# Mutating a minibinder against uridine kinase

The target is uridine kinase from Microbacterium.

Target sequence: MSSENPVETLQRSLRDLLRQNAGNGRLVVAIDALDAAAATAFADGFAAAVGEDGTAVFRTTLADDAGDVRERLVAPFRAGEPFDGGSTPAPERAVLVVDGRFLHASGLRGLWNWSVWLESNPPIGAPRPDLPDAEKQYVRTARPRVAASVIVENSDPAHPVQVFGDFC

Starting binder: MHMYMYVNTYEPIPEDMQKLLKELGRLAKKDPKKALEFLEKNKERLEKNGFTIHYLPNGVLLVYEPPKQ

Co-folded model of the target and the binder:
Amino acid sequence: MSSENPVETLQRSLRDLLRQNAGNGRLVVAIDALDAAAATAFADGFAAAVGEDGTAVFRTTLADDAGDVRERLVAPFRAGEPFDGGSTPAPERAVLVVDGRFLHASGLRGLWNWSVWLESNPPIGAPRPDLPDAEKQYVRTARPRVAASVIVENSDPAHPVQVFGDFC
Amino acid sequence: MHMYMYVNTYEPIPEDMQKLLKELGRLAKKDPKKALEFLEKNKERLEKNGFTIHYLPNGVLLVYEPPKQ
């Protein structure tokens, strides 16, 4: 609860940015990372930040091969109907925070009102990890750094920072 | 400004740029001020070779996109 916590400070800043840019109603926010545990941890904290003012907040983690995401989760959430196998419809003002991998793939990227790309980078000059082919293909084709609403540099998860600007 | 980050891309980095990055990484561990000086000296060369430099509150992030050749 201390304002000294850099993770919470960033997450509150991102909540404020969400409010400025995504409007009202039932909002769906994606937290996308190659590291599934990092995405989940960040999404939990972001959801807590969003909920600090009493906003109804819902949480879902998507498996890599999740199907019917629009029909089972996003569409009914937006319609104020029970969603994701639950019995509780979302009130008129609510945020659904979704975390996972590959969330900017073409079948999913259109579902989110707003999104965060979390990245982890090696130190300059260090050997680069050899990414599995699926992760390389995702980065190359879906371009999450370009598609996401914001980029968070999360190499030190205790001190995440937002990366601003395009490359010009 | 003491932290240095290398963006992990799936594309190979030319050998001469790899040597430059290795020297920058070595300096960053020993003397962050010298690392920043080395970076500024080589900034134009890095940018011509597909690097974008992000100055962050906690360090520097290089993002590599190979130039078209």
């Amino acid at each position: 609860m201390s304002s000294e916590n850099p993770v919470e400070t960033l997450q509150r800043s991102l909540r404020d940015l969400l409010r400025q840019n995504a409007g009202n109603g039932r909002l769906v926010v994606a937290i996308d990372a190659l590291d599934a545990a990092a995405a989940t941890a960040f999404a939990d904290g972001f959801a807590a930040a969003v909920g600090e003012d009493g906003t109804a907040v819902f949480r879902t983690t998507l498996a890599d091969d999740a199907g019917d995401v629009r029909e089972r989760l996003v569409a009914p959430f937006r319609a104020g109907e029970p969603f994701d196998g639950g019995s509780t419809p979302a009130p008129e003002r609510a945020v659904l925070v979704v975390d996972g991998r590959f969330l900017h793939a073409s079948g999913l990227r259109g579902l989110w009102n707003w999104s965060v790309w979390l990245e982890s980078n090696p130190p300059i000059g260090a050997p680069r990890p050899d990414l599995p082919d699926a992760e390389k293909q995702y980065v190359r084709t879906a371009r999450p750094r370009v598609a996401a609403s914001v980029i968070v540099e999360n190499s030190d998860p205790a001190h995440p920072v937002q990366v601003f600007g395009d490359f010009c | 400004m003491h932290m240095y980050m290398y963006v992990n891309t799936y594309e190979p980095i030319p050998e001469d740029m790899q040597k430059l990055l290795k020297e920058l990484g070595r300096l960053a561990k020993k003397d962050p001020k010298k690392a920043l000086e080395f970076l500024e000296k080589n900034k134009e060369r890095l940018e011509k070779n597909g690097f974008t430099i992000h100055y962050l509150p906690n360090g520097v992030l290089l993002v590599y996109e190979p130039p078209k050749q």

All structures and changes in binding described here are computational predictions, not experimental observations.

## The binder's sheet and its neighboring helix

The first mutant puts leucine in place of Gly25 and asparagine in place of Leu61. Gly25, in the binder's first helix, grazes target Ile124, while Leu61, on its third strand, rests against target Asn121 and Val163. The mutant ranks far below the starting design, which remains the reference. No reliable bound arrangement emerges. Leucine may crowd the helix, or asparagine may suit the nonpolar valine poorly.

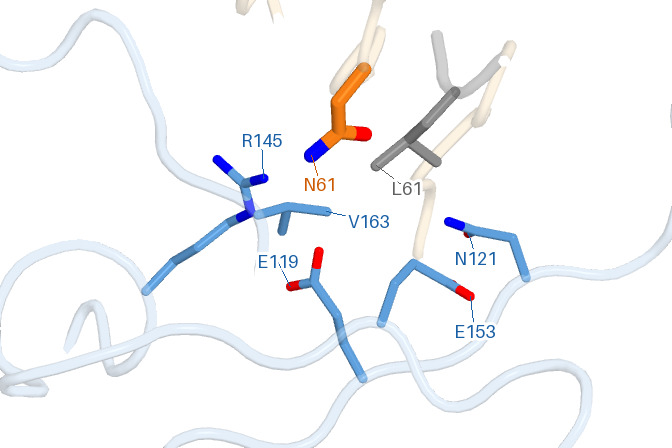
Asparagine (orange) in place of Leu61 (gray), with target residues including Asn121 and Val163 in blue. Each close-up shows one of several predicted models, with close polar atoms joined by dashes; the discussion ignores those that don't recur across predictions.

Next come tryptophan in place of Tyr6, a first-strand residue lying against target Pro122 and Pro123, and glutamate in place of Asn58, a loop residue that brushes target His159 and Val161. The pair is expected to reduce affinity. The binder's placement is uncertain, so contacts cannot tell us whether the larger ring or the added charge matters.

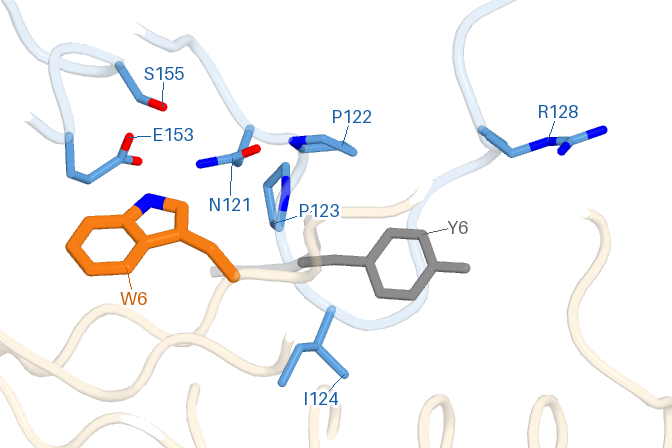
Tryptophan in place of Tyr6, near target Asn121, Pro122 and Pro123.

On the binder's second and third strands, His54 meets target Val163 and Leu62 meets target Ile124. With phenylalanine in place of His54 and glycine in place of Leu62, the design scores below the reference and has no dependable docking position. Glycine removes a nonpolar side chain and tends to destabilize strands, making it a plausible but unproven cause.

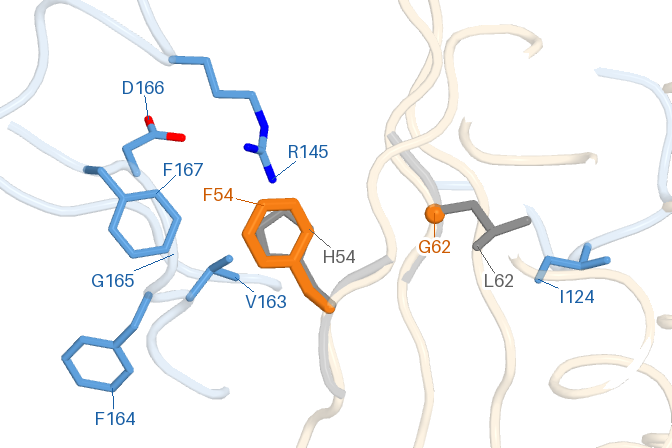
Phenylalanine in place of His54 and glycine in place of Leu62, near target Ile124, Val163 and Phe164.

Another mutant has glutamate in place of Asn8, a loop residue just reaching target Asn121, and threonine in place of Val63, which leans on target Arg145 from the third strand. It ranks lower. The modelled complex is too uncertain to explain why.

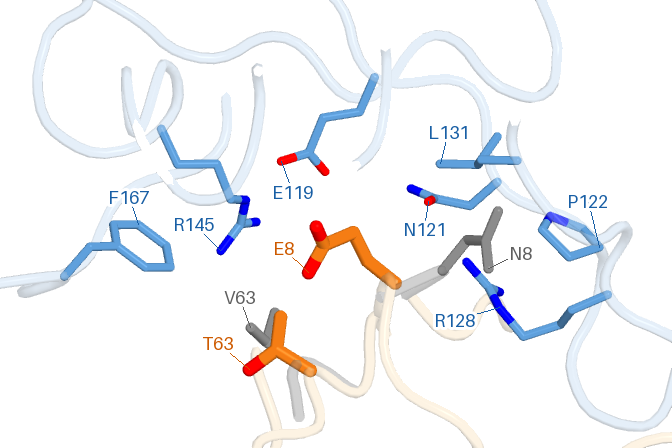
Glutamate in place of Asn8 and threonine in place of Val63, near target Asn121 and Arg145.

The binder's Glu11, in the loop after the first strand, makes a backbone hydrogen bond to target Arg128. Aspartate in place of Glu11, along with tyrosine in place of Leu62 beside target Ile124, scores about level with the reference and is not kept. Asp11 forms a salt bridge with target Arg140, Tyr62 still meets Ile124, and binder Tyr6 leaves target Pro122. Gains and losses may cancel.

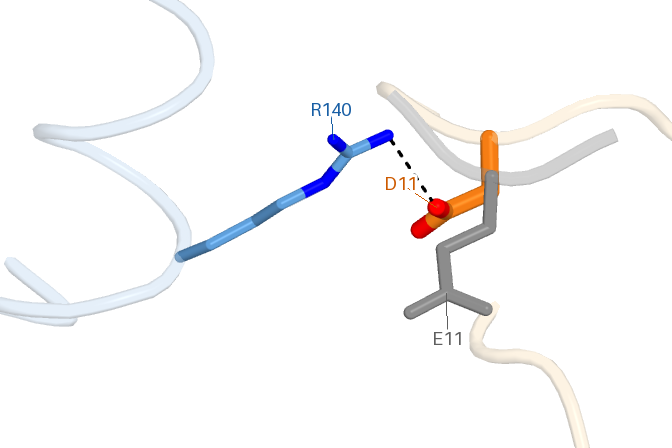
Aspartate in place of Glu11, with target Arg140.

Asparagine in place of Tyr4 and isoleucine in place of Thr52 alter two strand positions that have no consistent partner on the target. The ranking is essentially unchanged, and the reference stands. Asn4 finds no partner either, and Ile52 only skims target Asp166. Elsewhere the binder gains contact with target Glu153 and Val161 and gives some up at Pro122 and Asn121, apparently an even trade.

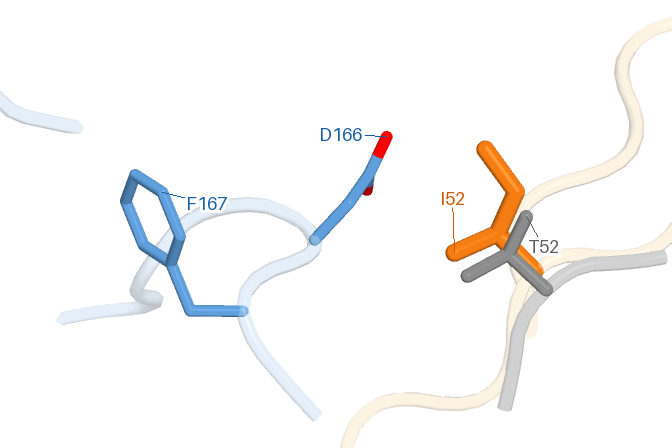
Isoleucine in place of Thr52, near target Asp166 and Phe167.

Phenylalanine in place of the unengaged Thr52 now accompanies lysine in place of Leu61, the neighbor of target Asn121 and Val163. This is expected to reduce affinity sharply, and no convincing complex results. Both polar replacements for Leu61 so far come in poorly ranked mutants, suggesting a need for a nonpolar side chain, though each has a companion mutation.

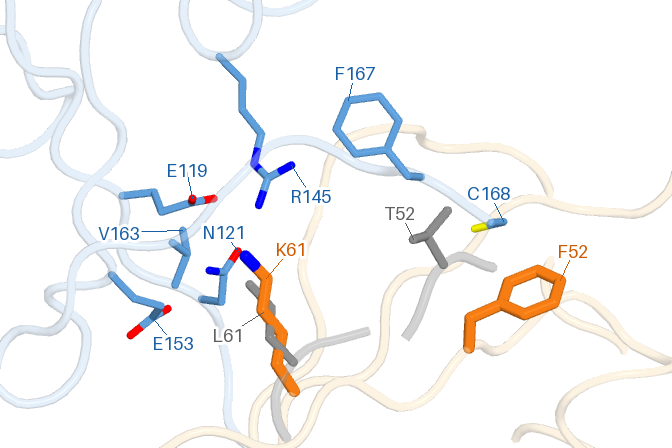
Lysine in place of Leu61 and phenylalanine in place of Thr52, near target Asn121, Val163 and Phe167.

## The first strand and the arginine-facing loop

The next mutant carries glutamate in place of Val7, which lightly touches target Asn121 from the first strand, and asparagine in place of Thr9, a loop residue with a backbone hydrogen bond to target Arg128. It ranks far higher and becomes the reference.

The binder shifts on the target. Glu7 forms a salt bridge with target Arg128, and Asn9 lies against target Arg140. Binder Met3 now touches target Ile124 and hydrogen-bonds to it backbone to backbone, while Tyr4 reaches target Asn121. Some contacts lapse, including that of Tyr10 with target Val139. Charge pairing and strand-like backbone bonding probably outweigh these losses, but neither mutation can be credited alone.

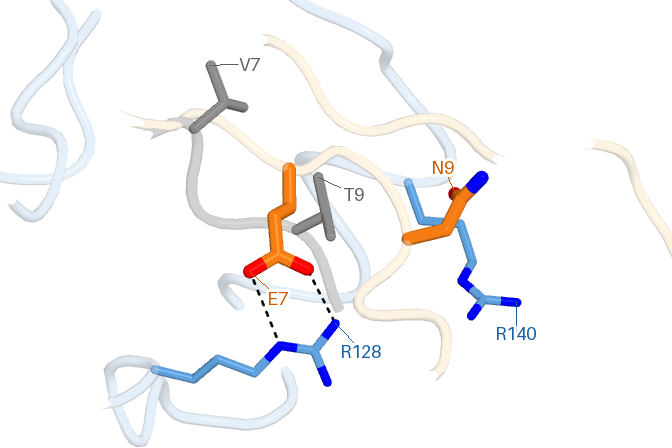
Glutamate in place of Val7 and asparagine in place of Thr9, with target Arg128 and Arg140 and the old binder overlaid on the new pose.

In this arrangement, binder Asn8 makes only glancing contact with target Lys136, Val139, Arg140 and Arg143. Glutamine in place of Asn8 comes with methionine in place of Leu36, a second-helix residue with no lasting target contact. The pair is expected to enhance affinity, and both mutations join the reference.

Gln8 hydrogen-bonds to the backbone of target Val139 and settles against Arg143. Binder Tyr10 regains Val139, and Glu7 nestles against target Arg128. Met36 stays off the interface, so glutamine's longer reach is the likelier explanation, although it is not tested alone.

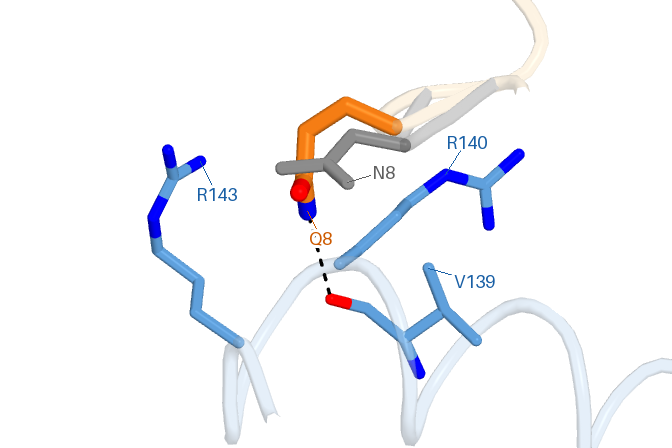
Glutamine in place of Asn8, with target Val139, Arg140 and Arg143.

Binder Tyr4 now sits among target Asn121, Pro123, Glu153 and Ser155, and Leu62 still touches target Ile124. With lysine in place of Tyr4 and isoleucine in place of Leu62, the mutant scores below the reference. Ile62 keeps its partner, but Lys4 exchanges target Pro123 and Glu153 for Pro122. Binder His54 also loses target Val163 and Phe164, and Tyr6 loses target Trp117, so the cost may be spread across the sheet.

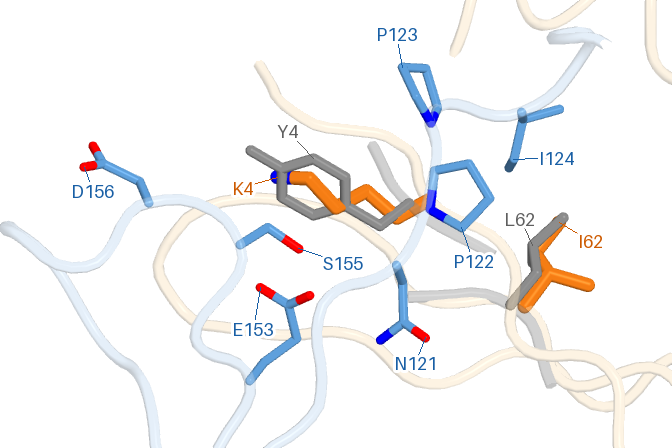
Lysine in place of Tyr4 and isoleucine in place of Leu62, near target Asn121, Ile124 and Ser155.

Binder Met5 pairs its backbone with that of target Pro122, while Gln8 bonds to the backbone of target Val139. Phenylalanine in place of Met5 and glutamate in place of Gln8 rank far lower. Phe5 preserves the pairing and adds target Ile124. Glu8 gains a salt bridge with target Arg143 but loses the hydrogen bond, and binder Tyr6 slips from target Trp117 and Val139. Glutamate cannot donate to a backbone carbonyl as glutamine can, which may matter more than matching the nearby charge.

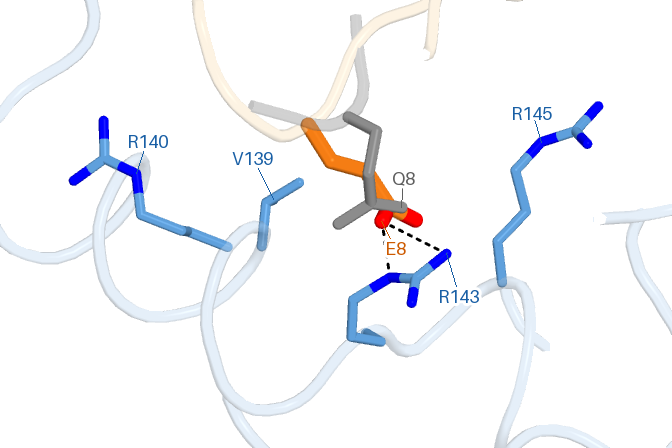
Glutamate in place of Gln8, near target Val139 and Arg143.

Glutamine in place of Met5, the backbone partner of target Pro122, is then combined with lysine in place of Leu61, which covers target Val163. The mutant scores far below the reference and cannot be placed with confidence. That again fits a nonpolar preference at position 61, though Gln5 could contribute.

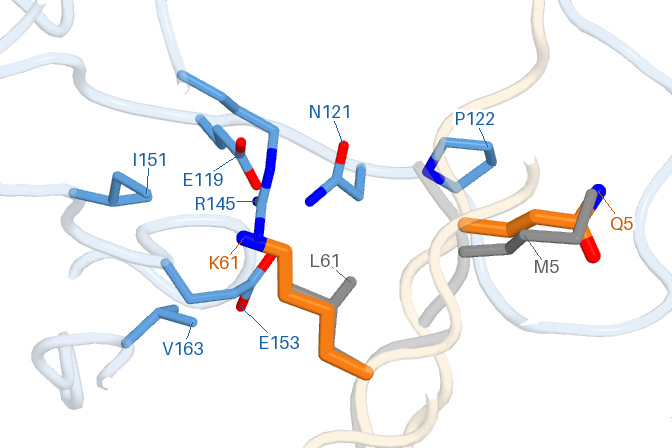
Lysine in place of Leu61 and glutamine in place of Met5, overlaid on the reference pose near target Pro122 and Val163.

Arginine in place of Tyr4 changes the ring beside target Pro123 and Glu153, while tyrosine in place of Glu7 changes the salt-bridge partner of target Arg128. Predicted affinity stays about the same, and the reference is retained. Arg4 hydrogen-bonds to the backbone of target Asn121. Tyr7 lies against target Arg128 and Pro129, both of which binder Tyr10 also engages as it leaves Val139. These contacts may make up for the salt bridge.

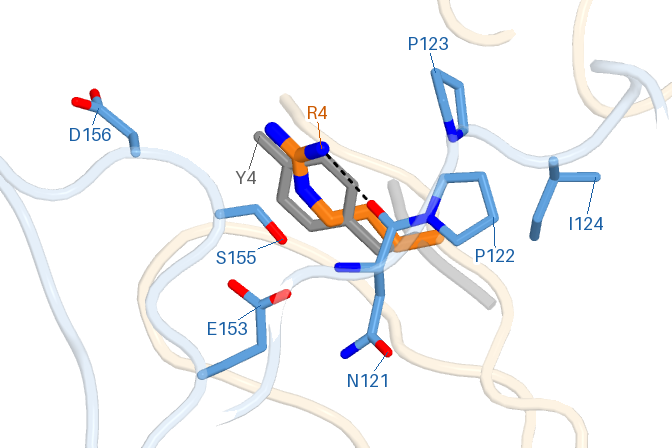
Arginine in place of Tyr4, near target Asn121, Pro122 and Ser155.

## The loop and the helix over target Ile124

Binder Asn9 has a backbone hydrogen bond to target Arg140, and Leu21, in the first helix, presses on target Ile124. Aspartate in place of Asn9 with serine in place of Leu21 is expected to reduce affinity greatly. Asp9 keeps the bond, while Ser21 abandons Ile124 for the backbone of target Gly125. Binder Tyr6 loses target Trp117, Glu119 and Val139. The new polar contact seems a poor substitute for the lost packing.

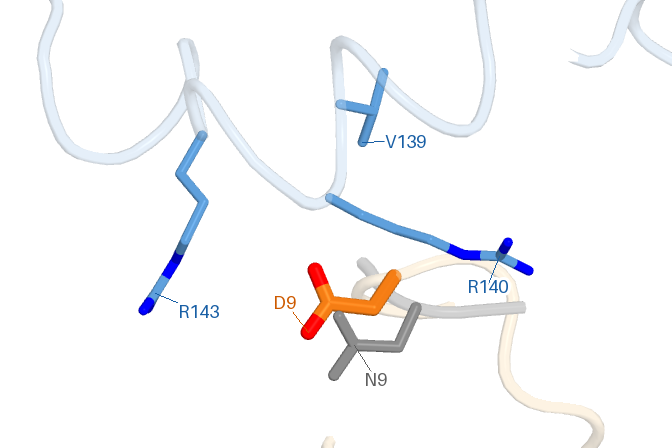
Aspartate in place of Asn9, with target Val139, Arg140 and Arg143.

Next are leucine in place of Tyr10, whose ring spans target Leu131, Lys136 and Val139, and methionine in place of Leu24, another helix contact for target Ile124. The mutant ranks far lower. Met24 holds on to Ile124. Leu10 gains a backbone hydrogen bond to target Arg128 but keeps only Lys136 of the ring's partners, suggesting that it is too small to cover this patch.

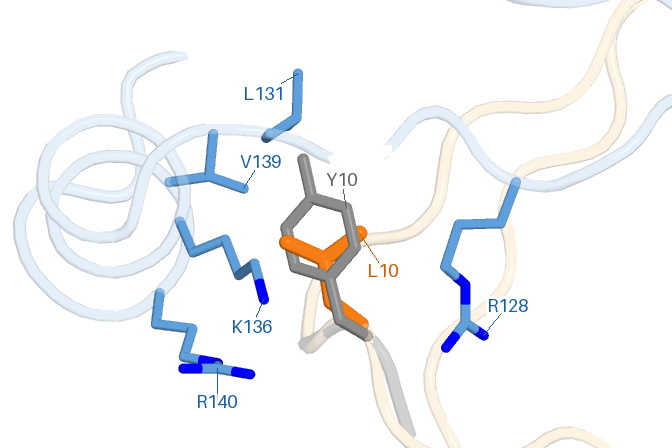
Leucine in place of Tyr10, near target Leu131, Lys136 and Val139.

## Along the first strand

Arginine in place of Tyr4, beside target Pro123 and Glu153, returns with isoleucine in place of Glu7, the partner of target Arg128. This mutant scores far below the reference. The strand slides: Ile7 takes over the backbone bond to target Pro122, Met5 displaces Met3 at target Ile124, and Arg4 forms a salt bridge with target Asp156.

Only position 7 distinguishes this from the earlier Arg4 mutant, so isoleucine rather than tyrosine accounts for the gap between them. Engaging Arg128 may help hold the strand in register.

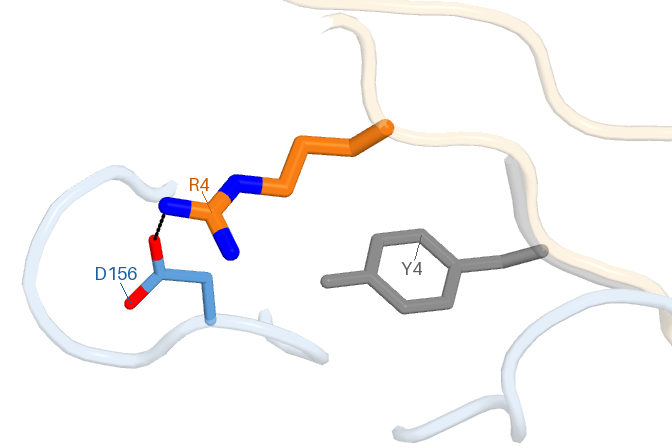
Arginine in place of Tyr4, with target Asp156 and the old binder overlaid on the new pose.

In the reference, Tyr6 fits among target Trp117, Glu119, Asn121, Val139 and Arg145. Tryptophan in place of Tyr6, with methionine in place of Leu21 against target Ile124, is expected to reduce affinity substantially. Met21 keeps its contact, but Trp6 loses Trp117 and Glu119, and binder Leu56 parts from target Glu153. The bulkier ring probably fits less well, consistent with the earlier tryptophan mutant.

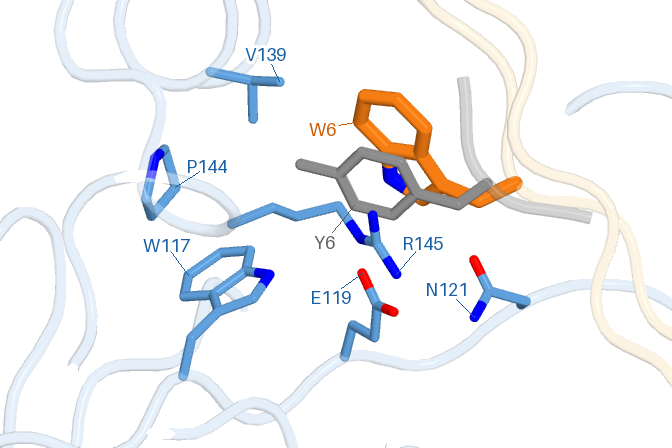
Tryptophan in place of Tyr6, near target Trp117, Glu119 and Arg145.

Tryptophan in place of Gln8, which bonds to the backbone of target Val139, is paired with histidine in place of Asn58, at the fringe of target His159 and Val161. The result ranks far lower. Trp8 lies against target Arg143, Arg145 and Val146 without the hydrogen bond, His58 merely grazes Val161, and binder Tyr6 loses target Trp117. Added bulk apparently cannot replace a well-placed amide.

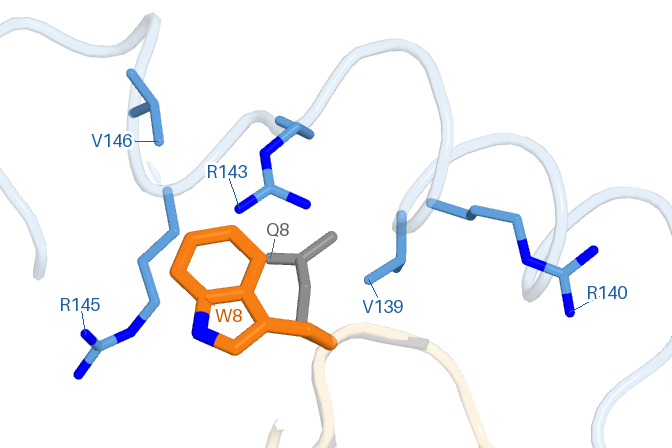
Tryptophan in place of Gln8, near target Val139, Arg143, Arg145 and Val146.

## The interface as a whole

The best design has glutamate in place of Val7, glutamine in place of Asn8, asparagine in place of Thr9 and methionine in place of Leu36. It ranks far above the start, and its interface is predicted with confidence.

Final binder: MHMYMYEQNYEPIPEDMQKLLKELGRLAKKDPKKAMEFLEKNKERLEKNGFTIHYLPNGVLLVYEPPKQ

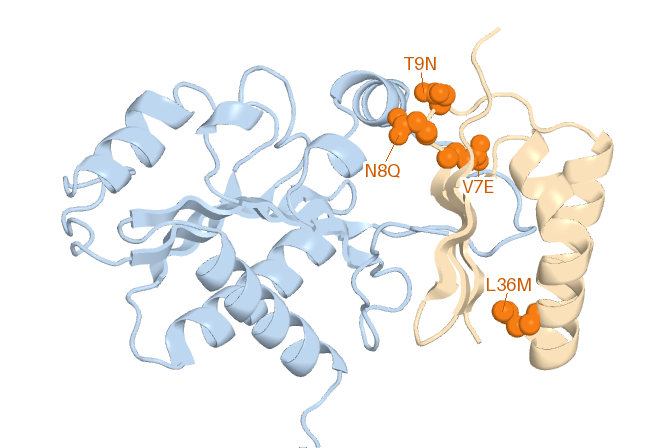
The final complex, with the target pale blue, the binder pale orange and the mutated side chains as orange spheres.

The predictions favor a binder whose first strand pairs with the target's backbone, Met3 with target Ile124 and Met5 with target Pro122. Along that strand and the following loop, they favor tyrosines at positions 6 and 10, a glutamine at 8 that reaches the backbone of target Val139, and Asn9 beside target Arg140. Position 7 does best when it engages target Arg128: glutamate alongside Tyr4 and tyrosine alongside Arg4 rank about equally.

Nonpolar side chains complete the preferred interface, with Leu21, Leu24 and Leu62 around target Ile124, and Leu56 and Leu61 on target Val163. Because mutations come in pairs, most cautions are inferences. The predictions disfavor polar residues at binder positions 21 and 61, glycine at 62, tryptophan at 6 or 8, glutamate at 8, leucine at 10, and valine or isoleucine at 7.